Researcher: The target is the ribosome-associated translation inhibitor RaiA, from Bacteroidota: MDIRINPVGFSVNPVLEEFINKKFSKLEKYHDGIMSIDVTLKLEKDDHLENKLAEVHVDVKGQDVFAKKNAKTFEETVDELYDVLKRQLVRAKEKREN

The starting antibody Fv, numbered sequentially along each chain, is: VH: QVQLVQSGAEVKKPGASVKVSCKASGYTLSVNPMNWMRQAPGQGLEWMGWIKPYSGKTKYADKFQGRVTFTLDTSISTAYMELSRLRSDDTAVYYCAREDFRLEALAYWGQGTLVTVSS VL: DVVMTQSPLSLPVTLGQPASISCRSSQSLVDDDDDNALHWYLQKPGQSPQLLIYKASNRASGVPDRFSGSGSGTDFTLKISRVEAEDVGVYYCMQTLNGTGTFGQGTKLEIK

Where do they meet?

Modeller: On a mostly helical face. The target's Val15 and Phe19 form a hydrophobic patch beside acidic Glu18 and Glu75, while its Lys22, Lys26 and Lys29 form a basic stretch. Antibody residues are always marked heavy or light; the rest are the target's. Structures and outcomes alike are computed, not measured, with each mutation's effect inferred from how a structure predictor rates the interface.

Researcher: What about threonine in place of heavy Ser30 and glutamate in place of light Asp33?

Modeller: The serine hydrogen-bonds to Thr73 and Glu75; the aspartate pairs with Lys26 and hydrogen-bonds to Lys29, Tyr30 and Tyr82. The variant scores far below the start, which remains our reference, the best design so far. No reliable pose emerges to show why.

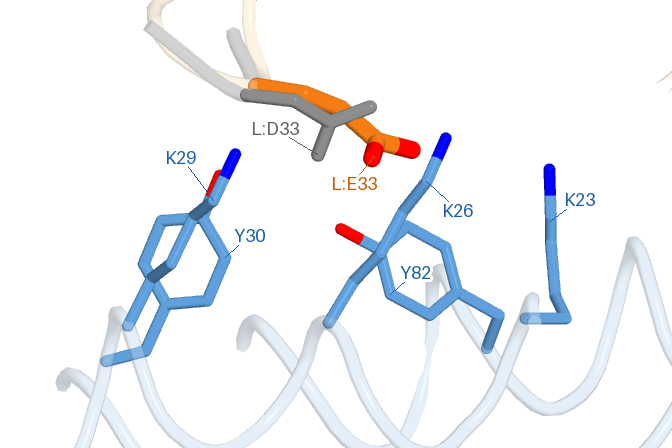
Glutamate at light 33, overlaid on the earlier pose near Lys26 and Tyr30, with the old side chain gray, the new orange and target residues blue. Here and below, any dashes link polar atoms that lie close in one sampled model; the text goes by what most predictions agree on, which may be fewer bonds.

Researcher: And glutamate in place of both light Asp33 and light Asp35?

Modeller: The first holds that polar network; the second grazes Lys29. This is predicted to be strongly deleterious, with uncertain docking. Charge is conserved, so added length may matter here.

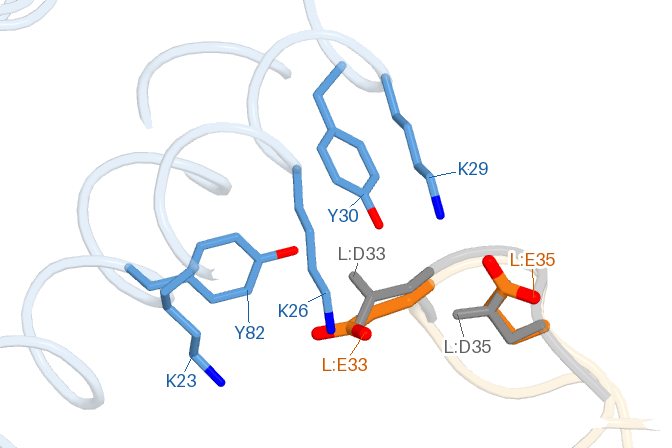
Glutamates at light 33 and 35, overlaid near Lys26 and Lys29.

Researcher: Methionine in place of heavy Glu99, isoleucine in place of heavy Leu103, and glutamate in place of light Asp33?

Modeller: Only the aspartate has steady target contacts. This scores above the reference and replaces it. Light Glu33 rests against Lys26, while the new heavy residues stay unengaged. Heavy Lys52 gains a salt bridge to Asp79 and heavy Tyr54 meets Glu75 and Glu76, as the first heavy loop loses some contacts. The heavy mutations may shift the fit indirectly.

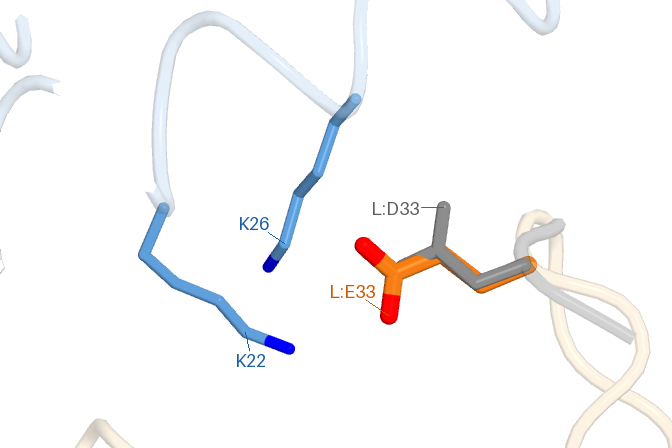
Glutamate at light 33 near Lys22 and Lys26, with the old binder overlaid on the new pose.

Researcher: Histidine, glutamate and asparagine in place of heavy Lys52, Tyr54 and Arg102, respectively?

Modeller: The lysine pairs with Asp79, the arginine with Glu18, and the tyrosine covers Phe19, Glu75, Glu76 and Asp79. These mutations are expected to hurt badly. The pose is unresolved, but losing positive charge and adding negative plausibly suits these acidic partners poorly.

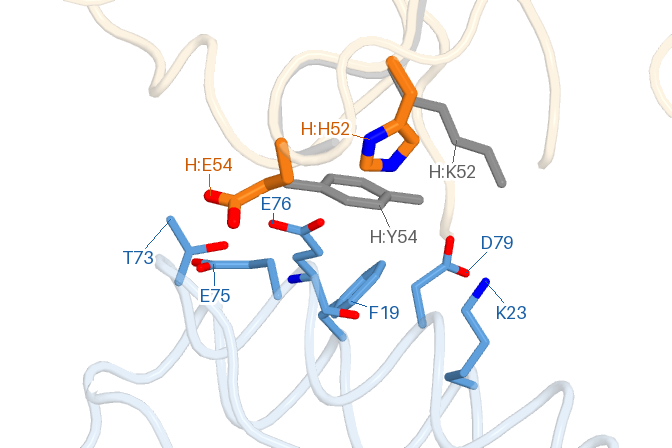
Histidine at heavy 52 and glutamate at heavy 54, overlaid near Glu76 and Asp79.

Researcher: Threonine in place of heavy Pro33 and glutamate in place of light Asp35?

Modeller: Neither steadily touches the target. The pair is predicted to be beneficial and is carried forward. The replacements make no steady contact either, leaving the gain unexplained.

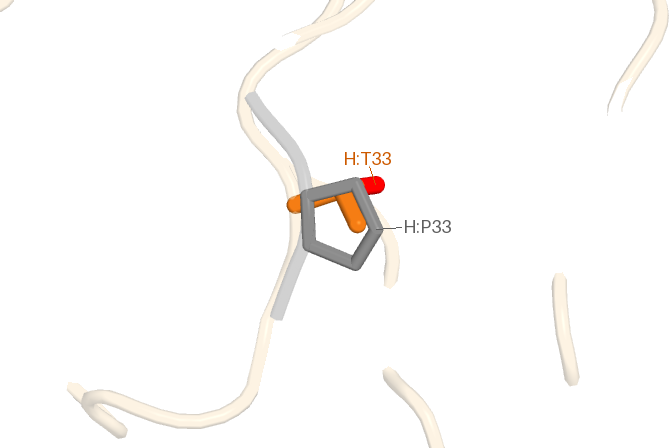
Threonine at heavy 33, with no target residue nearby.

Researcher: Phenylalanine in place of heavy Arg102, with serine and glutamate in place of light Asp32 and Asp34?

Modeller: The arginine pairs with Glu18, light Asp32 touches Lys26 and Tyr82, and light Asp34 has no steady partner. This round scores below the reference. Phenylalanine lies against Glu18, Phe19 and Lys22, while serine only brushes Tyr30. The new packing may not repay the lost polar bonds.

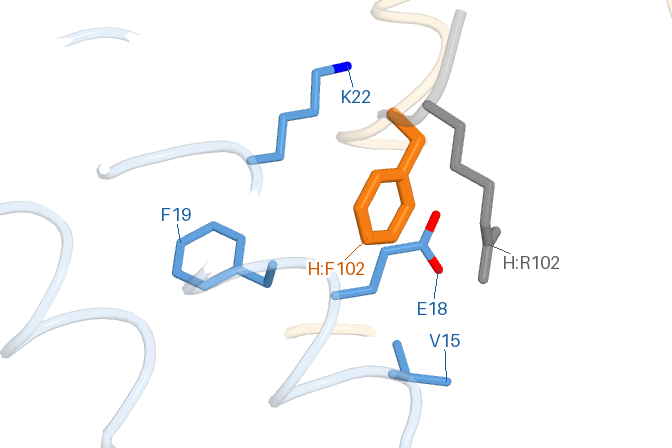
Phenylalanine at heavy 102 near Glu18, Phe19 and Lys22.

Researcher: Valine and tyrosine in place of heavy Leu29 and Phe101, with aspartate in place of light Glu33?

Modeller: The leucine is unengaged, the phenylalanine sits against Glu18, Phe19 and Lys22, and the glutamate reaches Lys22 and Lys26. By the model, binding is far less likely. Without a dependable pose, the cause stays open.

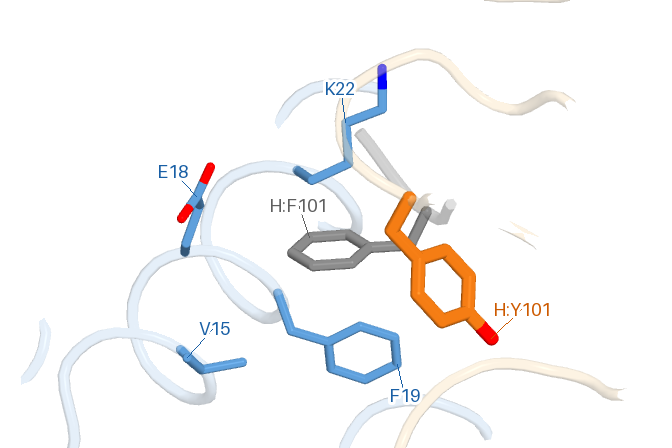
Tyrosine at heavy 101, overlaid near Glu18 and Phe19.

Researcher: Phenylalanine, threonine and aspartate in place of heavy Leu29, Ser30 and Asn32?

Modeller: Only the serine reaches the target, grazing Glu75. The combination is expected to help and becomes the reference. Threonine grazes Glu75 too and the others stay unengaged, so contacts don't explain the improvement.

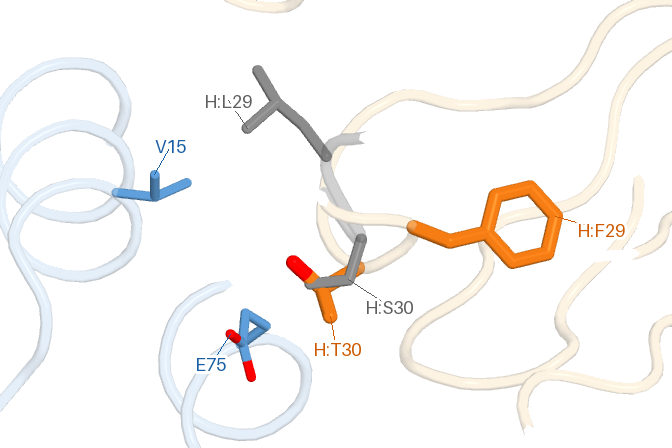
Phenylalanine at heavy 29 and threonine at heavy 30, with Val15 and Glu75.

Researcher: Tyrosine, isoleucine and glutamine in place of heavy Val31, Lys52 and Glu104?

Modeller: The valine covers Val15 and Phe19, the lysine pairs with Asp79, and the glutamate with Lys22 and Lys26. The variant scores far below the reference and cannot be placed reliably. Lost salt bridges or added bulk could be responsible.

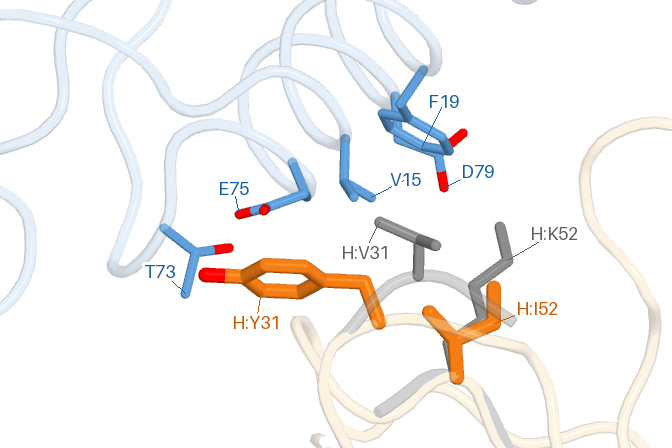
Tyrosine at heavy 31 and isoleucine at heavy 52, overlaid near Phe19 and Asp79.

Researcher: Serine in place of heavy Tyr54 and isoleucine in place of light Asp32?

Modeller: Besides its broad packing, the tyrosine hydrogen-bonds to Thr73 and Asp79; the aspartate bonds to Tyr30 and Tyr82. The prediction is strongly deleterious. Both replacements merely skim the target. Heavy Phe29 now reaches Val15, Phe19 and Glu75, apparently without compensating.

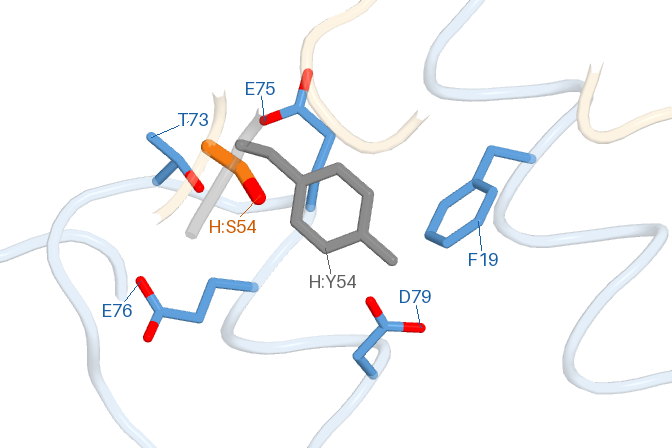
Serine at heavy 54 near Thr73 and Glu76.

Researcher: Phenylalanine in place of heavy Tyr54, with arginine and glutamate in place of light Glu33 and Asp34?

Modeller: The tyrosine bonds to Asp79, light Glu33 pairs with Lys22, and light Asp34 now pairs with Lys29. This is expected to hurt greatly, and no pose is convincing. Possible causes include the missing hydroxyl and an arginine facing lysines.

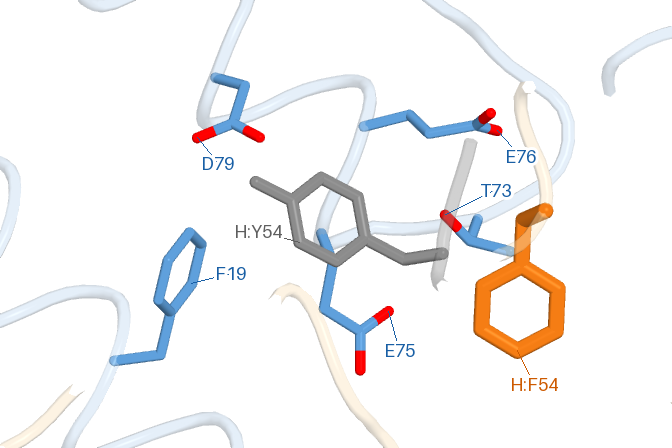
Phenylalanine at heavy 54 near Phe19 and Asp79.

Researcher: Histidine and tyrosine in place of heavy Phe101 and Arg102, with valine in place of light Asp32?

Modeller: The heavy pair engages Glu18, Phe19 and Lys22; the aspartate bonds to Tyr30 and Tyr82. The model finds this much less likely to bind. Placement is uncertain, but both hydrophobic packing and polar bonds probably suffer.

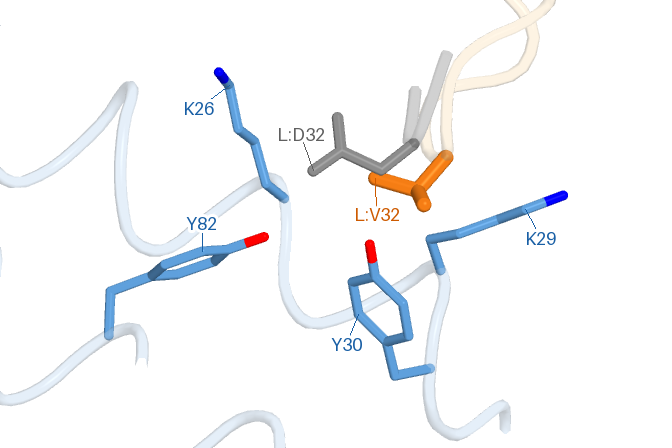
Valine at light 32, overlaid near Tyr30 and Tyr82.

Researcher: Tryptophan and serine in place of heavy Val31 and Arg102, with glutamate in place of light Asp32?

Modeller: The originals meet the hydrophobic patch, Glu18 and the target's tyrosines, respectively. This round scores far below the reference, with no settled pose. Tryptophan may crowd the patch, and serine cannot keep the salt bridge.

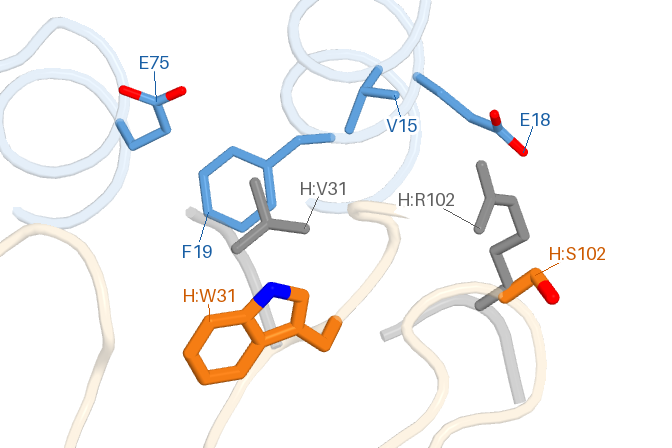
Tryptophan at heavy 31 and serine at heavy 102, overlaid near Val15 and Glu18.

Researcher: Tyrosine in place of heavy Phe101 and asparagine in place of light Asp32?

Modeller: The ring lies against Glu18, Phe19 and Lys22; the aspartate bonds to Tyr30 and Tyr82. These mutations are predicted to be highly deleterious. Tyrosine gains a hydrogen bond to Glu18 but leaves Lys22, while asparagine keeps Tyr30 but loses Tyr82. Either loss, or the missing charge, could matter.

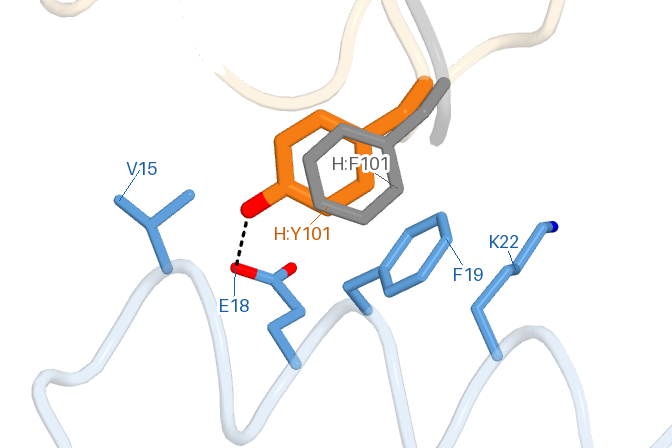
Tyrosine at heavy 101 near Glu18, Phe19 and Lys22.

Researcher: Leucine in place of heavy Val31, with glycine in place of both heavy Arg102 and light Asp32?

Modeller: Their partners include Phe19, Glu18 and Tyr30, respectively. Binding becomes far less likely, by the model, and the pose is unclear. The glycines remove charged side chains and may loosen their loops.

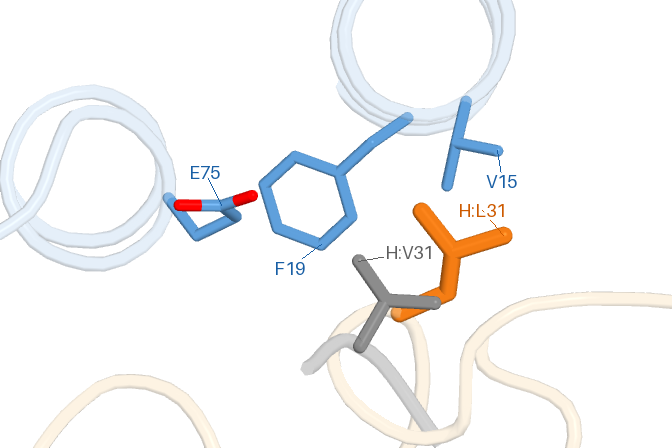
Leucine at heavy 31 near Val15 and Phe19.

Researcher: Leucine, lysine and histidine in place of heavy Tyr54, Ser55 and Phe101?

Modeller: Both rings touch Phe19 and its surroundings, and the serine touches Glu76. The result scores far below the reference, without a trustworthy pose. Disrupted packing around Phe19 is a plausible cause.

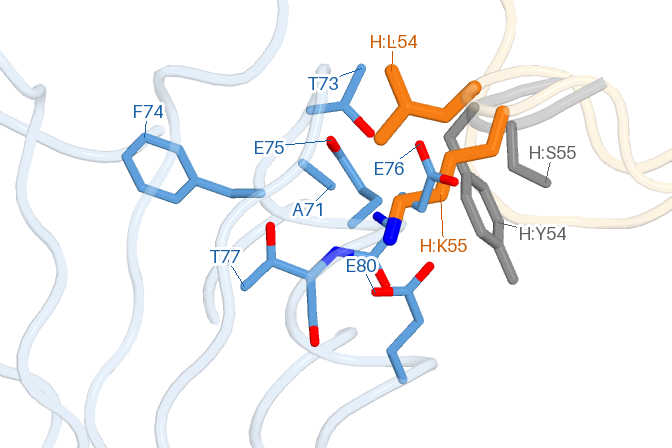
Leucine at heavy 54 and lysine at heavy 55, overlaid near Thr73 and Glu76.

Researcher: Which design is best overall?

Modeller: The reference from round eight: VH: QVQLVQSGAEVKKPGASVKVSCKASGYTFTVDTMNWMRQAPGQGLEWMGWIKPYSGKTKYADKFQGRVTFTLDTSISTAYMELSRLRSDDTAVYYCARMDFRIEALAYWGQGTLVTVSS VL: DVVMTQSPLSLPVTLGQPASISCRSSQSLVDDEDENALHWYLQKPGQSPQLLIYKASNRASGVPDRFSGSGSGTDFTLKISRVEAEDVGVYYCMQTLNGTGTFGQGTKLEIK

It carries heavy Phe29, Thr30, Asp32, Thr33, Met99 and Ile103, plus light Glu33 and Glu35. It scores far above the start, with moderate confidence in its predicted interface.

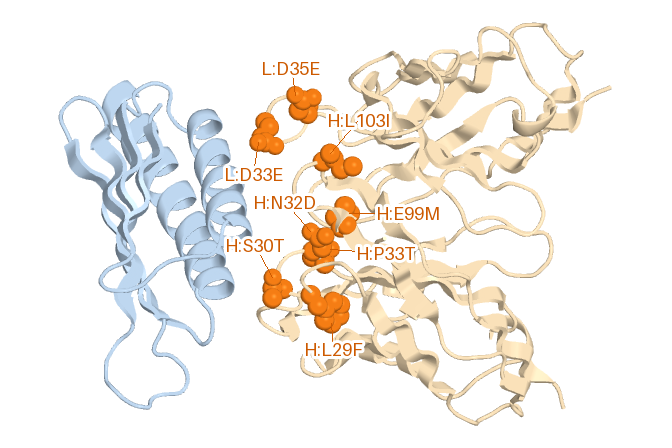
The final complex, target pale blue and binder pale orange, with side chains that differ from the start as orange spheres.

Researcher: What does this target want from a binder?

Modeller: The predictions favor hydrophobic packing around Phe19: a compact valine at heavy 31, phenylalanine at heavy 101, and tyrosine at heavy 54, which also hydrogen-bonds to Asp79. Around that, they favor complementary charges. Heavy Lys52 and Arg102 meet Asp79 and Glu18, heavy Glu104 and light Glu33 and Asp34 face the lysines, and light Asp32 bonds to Tyr30 and Tyr82.

They disfavor combinations that enlarge heavy 31, alter either ring, replace light Asp32 or remove those charges, though no round isolates a single mutation. The predicted gains come from rounds that mostly change loop residues outside direct contact and leave that hydrophobic core in place.